# Nanobody designs against a LytTR family DNA-binding domain

The target was a LytTR family DNA-binding domain-containing protein from Actinomycetes.

Target sequence: PEEQPRRVVGVRENRMVLLRLPEVLFAESDGNDVWLSTDQGRLRAASPGLDKLDHELTHAGFLRVHRQYVVNLNRIREVERREKGELILVMDDHENTMVPVSRRNARAVRLALGI

Starting nanobody, numbered sequentially: DVQLVESGGGLVQAGGSLRLSCAASGFTFSEYPMYWGRQAPGKGREWVSGISFTGGRTAYASSVKGRFTISRDNAKNTLYLQMNNLKPEDTALYYCVKPDSLAFAPDGIGRGNLYWGQGTQVTVSS

The predicted pose of the binder on its target:
């Protein structure tokens, strides 16, 4: 039997928005909130912190790439290499959003992407 | 059509203050991080400060930290830079910068597809 798809929960005006995982490009910590960039636009995450969201999504194709970013690996279009080995993830959204990879997370990102 | 119009520059004595404004149009301002950059005479462009789309995260170049404050008013589509305790080395053409990326870059503006305004001149006399 096929596993049931997991959902990520966003919040809009005190309503919960249930997002299927493929709809989510990345999560971003911003001030006291976590924000989800999705095919439906940007939503505040129901999760109180990026650490918890990272734990919830670790085995679902998401990876912590920066202290302030968790990305959906299936939504990465390109990886740019910068000077001194820095990595930038180019997402497959209309804006070609560029998400930085921290030096601390670079090894895990390379392993996850086979690069 | 992205338009970024900076204002608020001028001539000021060392130790003085200025507040720069950037009026933004042609895009959904509230969805993008924004940055200030500057270019001193005869030098390359330098990242000064950045702010996330909500204003919940800010970052500063070490040379201006503690003296400059970036802010935004998403209802007015305006980006601000409050500059205090100005020094002669702050003399530069200051630019409002809009990236293509929705992700905030807290350690620089990066490279690639950036929209720069025409700039507003800040001159700090000793």
């Amino acid at each position: 039997p096929e596993e049931q798809p997991r959902r990520v929960v966003g919040v809009r005006e005190n309503r919960m928005v249930l997002l299927r995982l493929p709809e989510v490009l990345f999560a971003e910590s911003d001030g006291n909130d976590v924000w989800l960039s999705t095919d439906q636009g940007r939503l505040r995450a129901a999760s109180p912190g990026l650490d918890k969201l990272d734990h919830e999504l670790t085995h679902a194709g998401f990876l912590r790439v920066h202290r302030q970013y968790v990305v959906n690996l299936n939504r990465i279009r390109e990886v740019e290499r910068r000077e001194k080995g820095e990595l930038i993830l180019v997402m497959d959204d209309h804006e070609n959003t560029m998400v930085p990879v921290s030096r601390r997370n670079a090894r895990a990102v390379r392993l996850a992407l086979g690069i | 059509d992205v338009q970024l119009v900076e204002s608020g520059g001028g001539l000021v004595q060392a130790g003085g203050s200025l507040r720069l404004s950037c009026a933004a149009s042609g895009f959904t301002f509230s969805e993008y991080p924004m940055y200030w950059g500057r270019q001193a005479p005869g030098k390359g462009r330098e990242w000064v400060s950045g702010i996330s789309f909500t204003g919940g995260r800010t970052a500063y170049a070490s040379s201006v930290k503690g003296r400059f404050t970036i802010s935004r008013d998403n209802a007015k589509n305006t980006l601000y830079l409050q500059m205090n305790n100005l020094k002669p080395e702050d003399t530069a053409l200051y630019y409002c910068v809009k990236p293509d990326s929705l992700a905030f870059a807290p350690d620089g503006i990066g490279r690639g597809n950036l929209y720069w305004g025409q700039g507003t001149q800040v001159t700090v006399s000793s």

All structures and binding changes here were predicted by computer, not measured.

## CDR2 and the neighbouring loops

The first design changed the nanobody's Arg57 to Tyr. The arginine had formed a salt bridge with target Glu28 and hydrogen bonds with Ser29, Asp30 and Gln68. Predicted affinity fell. The variant could not be placed reliably, perhaps because a neutral ring cannot replace a positive charge beside two acidic residues.

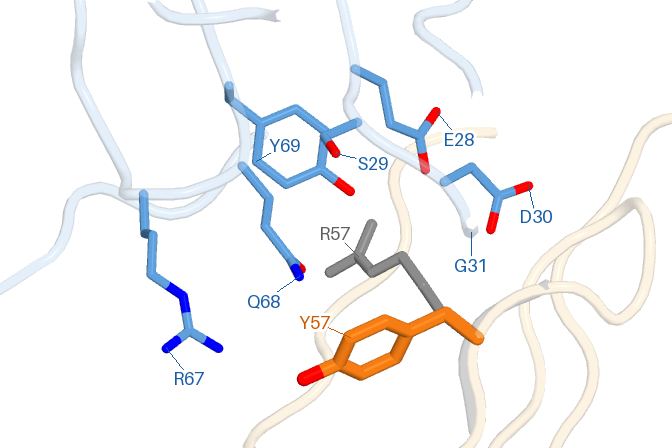
Arg57 to Tyr overlaid on the earlier pose near target Glu28, Asp30 and Gln68, with the old side chain gray, the new one orange and the target blue. Here and below, any dashes link polar atoms that lie close in one sampled model; the description keeps to bonds found in a majority of the models.

Next came Ser52 to Pro, Arg57 to Lys and Phe104 to Leu. Ser52 had hydrogen-bonded to target Asp30, Arg57 had paired with Glu28, and the Phe104 backbone had bonded to Tyr69. Computed binding went down, and the pose became uncertain. Keeping a charge at 57 did not protect this combination, though any of the three mutations could have been responsible.

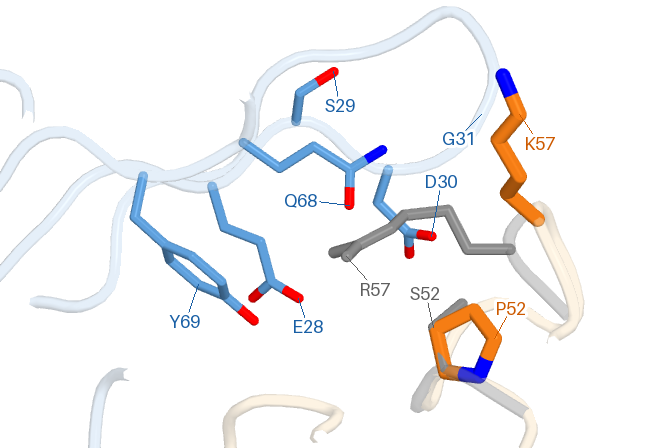
Arg57 to Lys and Ser52 to Pro overlaid on the earlier pose near target Glu28 and Asp30.

Gly56 to Glu was paired with Phe104 to Gln. The glycine had grazed target Asp30 and Gly31, while Phe104 held its backbone bond to Tyr69. Predicted affinity fell, leaving no dependable pose. A new acid near Asp30 may have been repelled, but its effect could not be separated from losing the ring.

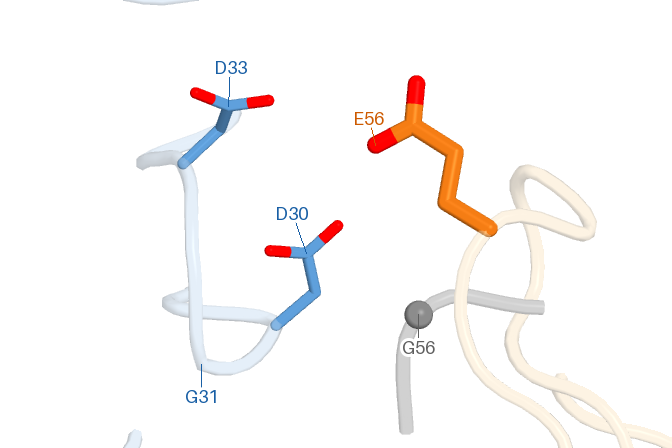
Gly56 to Glu near target Asp30, Gly31 and Asp33.

Arg57 to Phe returned to the partner of target Glu28, Asp30 and Gln68. Computed binding went down, with no trustworthy placement. Like tyrosine, phenylalanine lacks arginine's charge and fan of hydrogen-bond donors, which probably suit this polar patch.

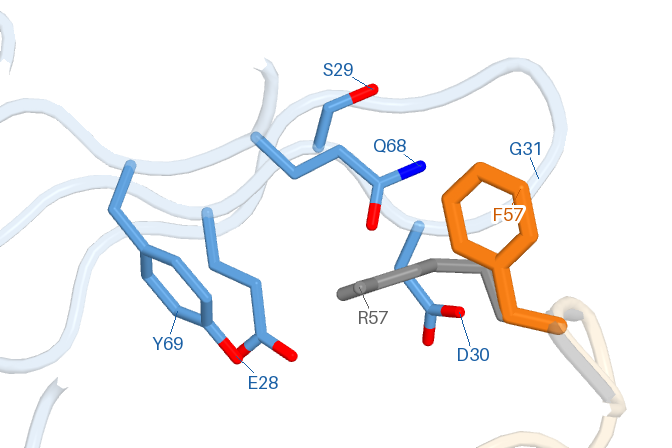
Arg57 to Phe overlaid on the earlier pose near target Glu28, Asp30 and Gln68.

Another design combined Glu31 to Tyr, Phe53 to Trp and Ala103 to Ile. The Glu31 backbone had bonded to target Arg42, Phe53 had rested against Trp35 and Arg42, and Ala103 against Tyr69 and Val99. Predicted affinity fell and the binding mode was unresolved. All three side chains grew, so crowding was a plausible cause.

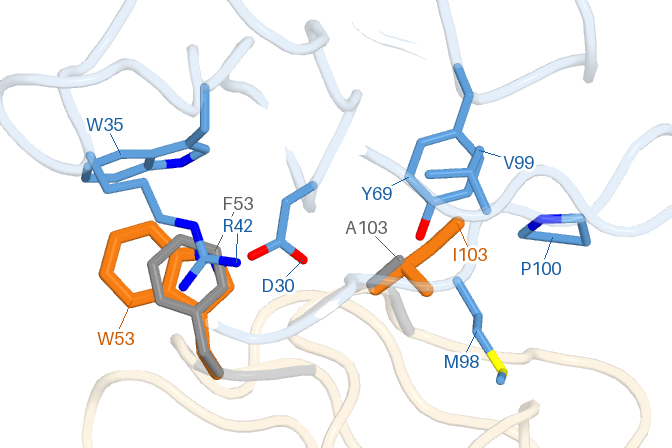
Ala103 to Ile and Phe53 to Trp overlaid on the earlier pose near target Trp35, Arg42, Tyr69 and Val99.

Phe104 to Glu altered only the residue whose backbone bonded to target Tyr69. Computed binding went down, and no reliable pose emerged. A backbone bond does not explain a side-chain preference, but the ring, also missing from the Leu and Gln designs, may have supported the loop's shape.

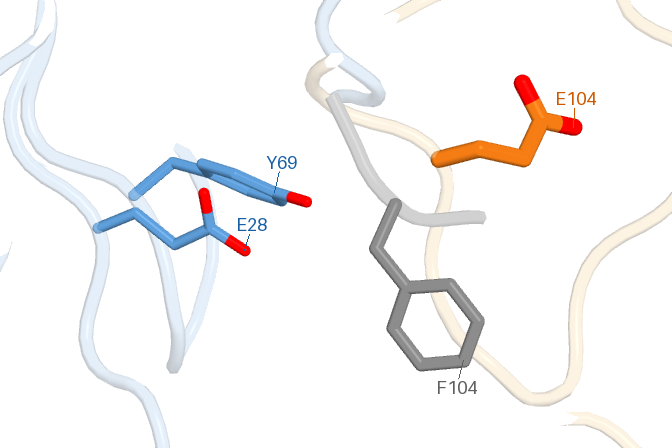
Phe104 to Glu near target Glu28 and Tyr69.

Ser52 to Arg, Thr54 to Lys and Asp100 to Lys went in together. Ser52 and Thr54 had hydrogen-bonded to target Asp30, Thr54 also touched Trp35, and Asp100 brushed Glu95. The outcome was a fall in predicted affinity and an uncertain pose. Despite their complementary charge, long side chains may not fit where short hydroxyl groups had met Asp30.

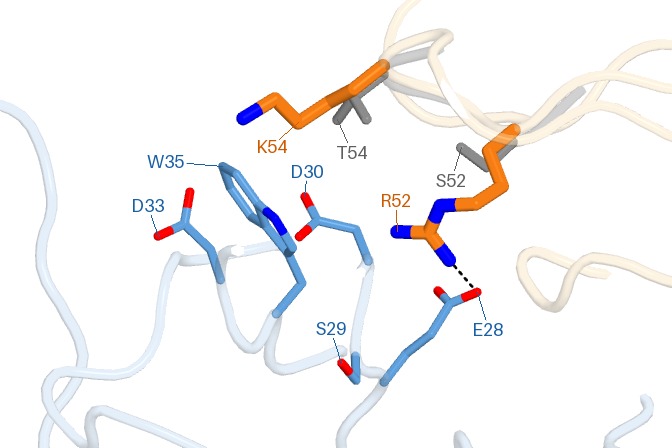
Thr54 to Lys and Ser52 to Arg near target Asp30 and Trp35.

Leu102 to Pro changed a residue that lay against target Glu95 and bonded to Arg42 through its backbone. Computed binding went down, and the complex could not be modelled with confidence. Proline restricts the backbone and lacks an amide hydrogen, either of which could have disrupted that bond.

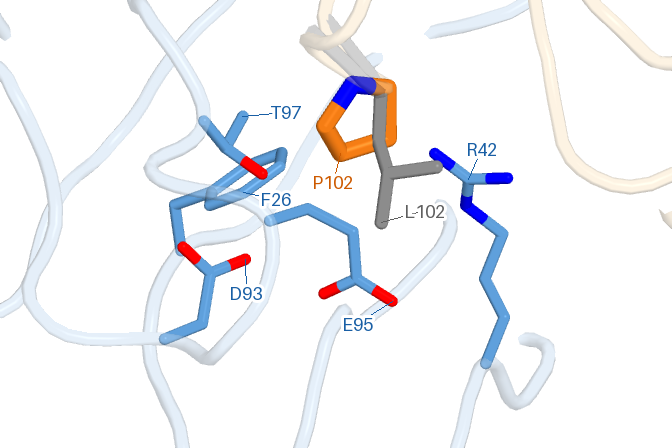
Leu102 to Pro overlaid on the earlier pose near target Arg42 and Glu95.

Thr54 to Ser was then combined with Pro99 to Gly. Thr54 had contacted target Asp30 and Trp35, whereas Pro99 had no lasting contact. Predicted affinity rose, making this the best design so far, and both mutations were kept. Ser54 retained the Asp30 hydrogen bond but left Trp35. The nanobody's Phe53 gained contact with Asp30, and Arg57 lost its backbone bond to it. A smaller hydroxyl residue or a more flexible CDR3 may have helped, but neither was tested alone.

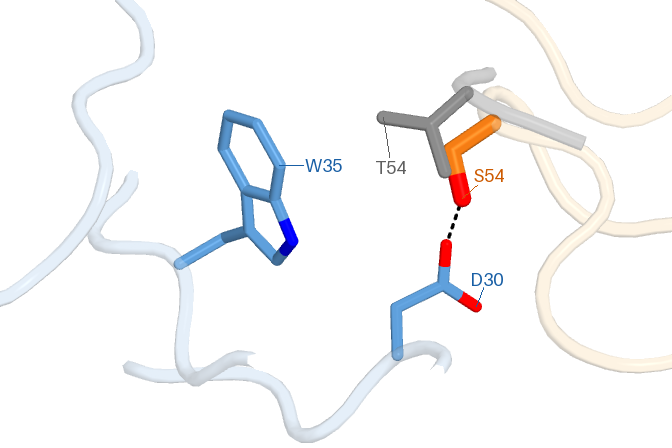
Thr54 to Ser near target Asp30 and Trp35.

## CDR3 and its surroundings

Ala105 to Phe enlarged a residue with no consistent target contact. Computed binding went up sharply, and this became the best design so far. The ring settled against target Ile88, Met98 and Pro100, probably covering a hydrophobic patch beyond alanine's reach. Elsewhere, the nanobody's Phe53 reached Glu28 and Arg57 lost its hydrogen bond to Gln68.

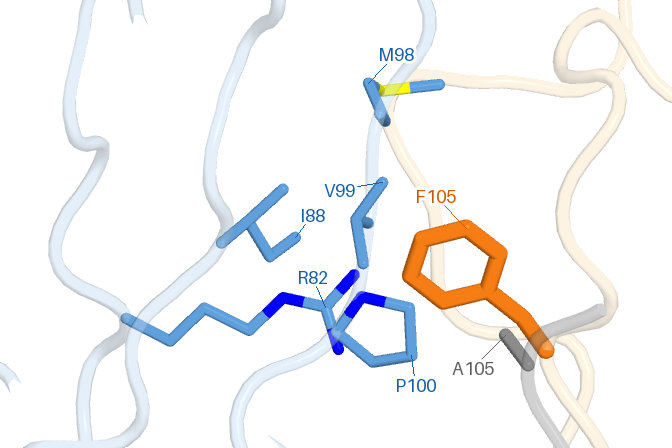
Ala105 to Phe near target Ile88, Met98 and Pro100.

With Phe105 retained, Leu114 to Asp changed another position without a regular target partner. Predicted affinity fell. The aspartate made no persistent contact either, so the interface offered no explanation.

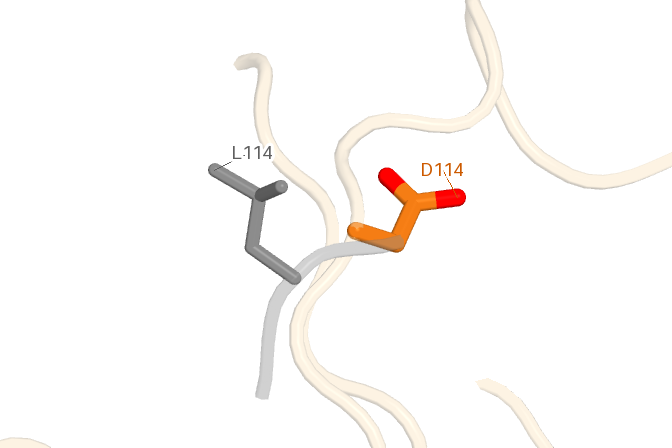
Leu114 to Asp, with no target residue close enough to show.

The next design carried Gly55 to Ser, Arg57 to Gly and Arg111 to Thr. Gly55 had skimmed target Asp30. Arg57 by now formed salt bridges with Glu28 and Asp30 and a hydrogen bond with Tyr69, while Arg111 paired with Glu80 and touched Met98. Computed binding went down steeply, leaving no credible pose. Removing salt bridges at two sites was the likely cause, though the individual costs were unknown.

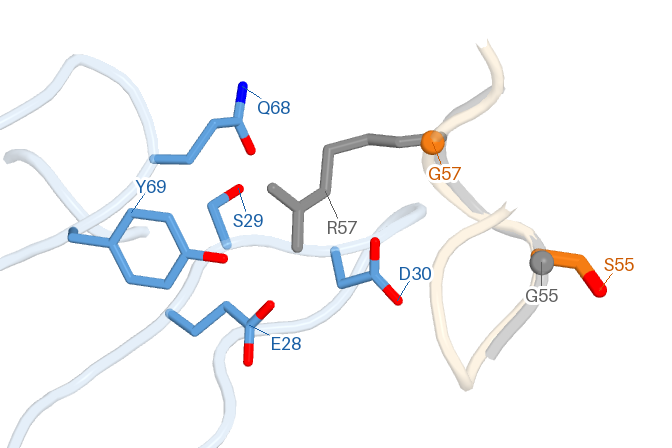
Arg57 to Gly and Gly55 to Ser overlaid on the earlier pose near target Glu28, Asp30 and Tyr69.

Gly108 to Leu, Ile109 to Val and Leu114 to Asp followed. Of the old residues, only Ile109 had touched the target, lightly, at Arg82. Predicted affinity rose, and all three were carried forward in the best design so far. Leu108 lay against target Met98, while Val109 and Asp114 made no stable contacts. The nanobody lost Phe53's contact with Glu28 and a Ser54 backbone bond to Asp30. Extra hydrophobic cover from Leu108 was a plausible reason for the gain, since Asp114 alone had been unfavorable, but it was not isolated.

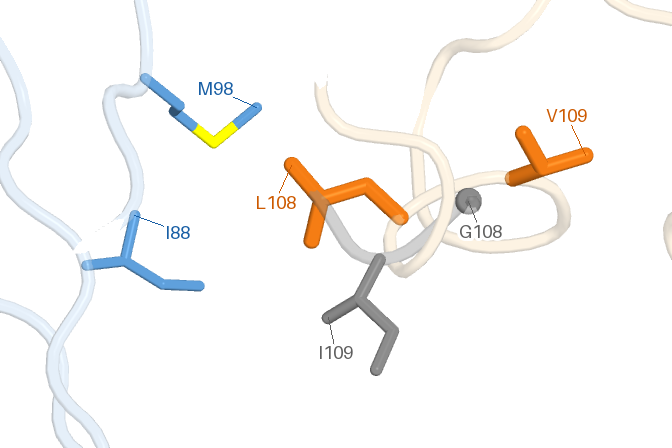
Gly108 to Leu and Ile109 to Val near target Ile88 and Met98, with the old binder overlaid on the new pose.

## The surfaces around target Arg42 and Met98

Leu102 to Phe revisited the residue contacting target Arg42 and Glu95. Computed binding went down. Both contacts survived, and the nanobody even gained an Arg57 bond to Gln68 and a Leu108 contact with Ile88. The contacts therefore did not account for the loss.

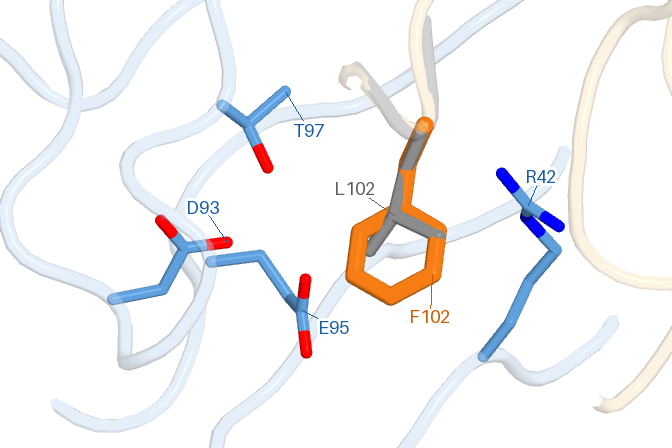
Leu102 to Phe near target Arg42 and Glu95.

Tyr32 to His accompanied Phe53 to Glu. Tyr32 had just reached target Glu95, and Phe53 had leaned on Asp30, Trp35 and Arg42. There was a large fall in predicted affinity. The pose shifted, His32 had no steady partner, and Arg57 lost its Asp30 salt bridge. Glu53 paired with target Arg42 but sat near Glu28 and Asp30, where repulsion may have outweighed the new attraction. His32 could also have contributed.

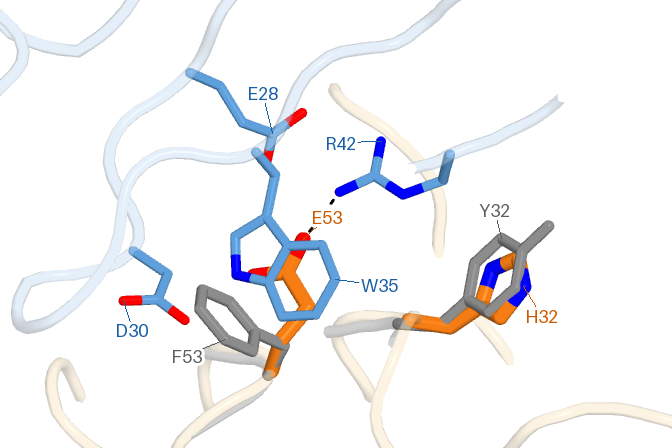
Phe53 to Glu and Tyr32 to His near target Glu28, Asp30, Trp35 and Arg42, with the old binder overlaid on the new pose.

Phe105 to Ile replaced the ring that now covered target Ile88, Met98, Val99 and Pro100. Computed binding went down markedly. Isoleucine reached only Met98 and Pro100, and the nanobody's Asp107 came close to the like-charged target Glu86. Together with the alanine result, this suggested that the patch needs a broad side chain as well as a hydrophobic one.

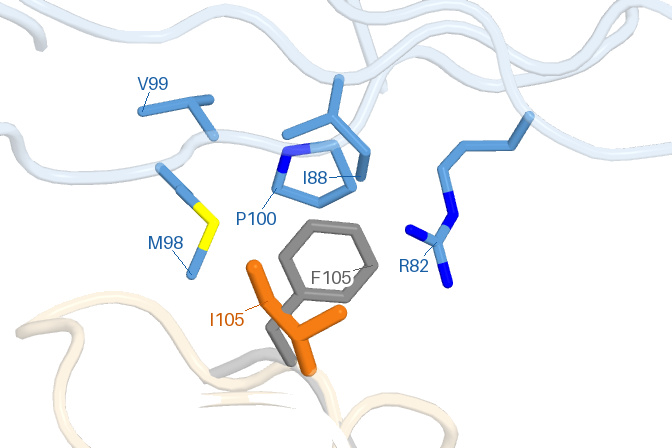
Phe105 to Ile near target Ile88, Met98, Val99 and Pro100.

## The whole interface

The best design overall carried Thr54 to Ser, Pro99 to Gly, Ala105 to Phe, Gly108 to Leu, Ile109 to Val and Leu114 to Asp. Its predicted affinity rose far above that of the start, with a confidently modelled interface.

Final sequence: DVQLVESGGGLVQAGGSLRLSCAASGFTFSEYPMYWGRQAPGKGREWVSGISFSGGRTAYASSVKGRFTISRDNAKNTLYLQMNNLKPEDTALYYCVKGDSLAFFPDLVGRGNDYWGQGTQVTVSS

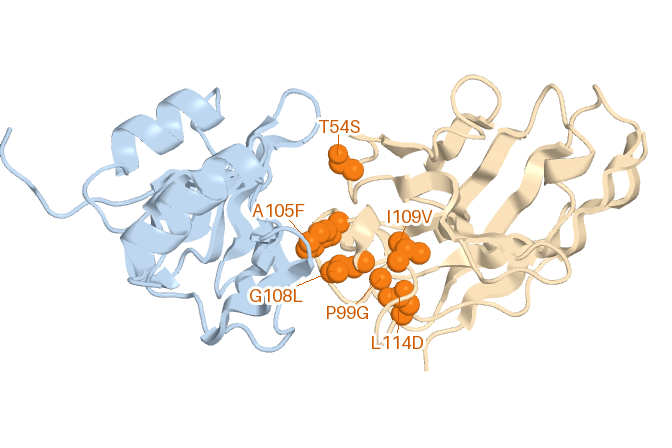
The final complex, with the target pale blue, the nanobody pale orange and the mutated side chains as orange spheres.

The predictions favored a nanobody that served two distinct surfaces. The target's hydrophobic patch of Ile88, Met98, Val99 and Pro100 was best covered by Phe105, the clearest single gain, with Leu108 alongside. The acidic patch at target Glu28 and Asp30 favored Arg57, apparently helped by short hydroxyl side chains at 52 and 54.

Around these anchors, the best design kept Phe53 against target Trp35 and Arg42, a small Ala103 against Tyr69 and Val99, and Arg111 paired with Glu80. Leu102 and Phe104 supplied backbone bonds to target Arg42 and Tyr69, yet their side chains also seemed to matter.

The predictions argued against aromatic replacements for Arg57, proline or phenylalanine at 102, glutamate at 104 and a smaller residue at 105. Less certainly, because those mutations came in groups, they discouraged acids near target Asp30 and added bulk at nanobody positions 52 to 54 and 103.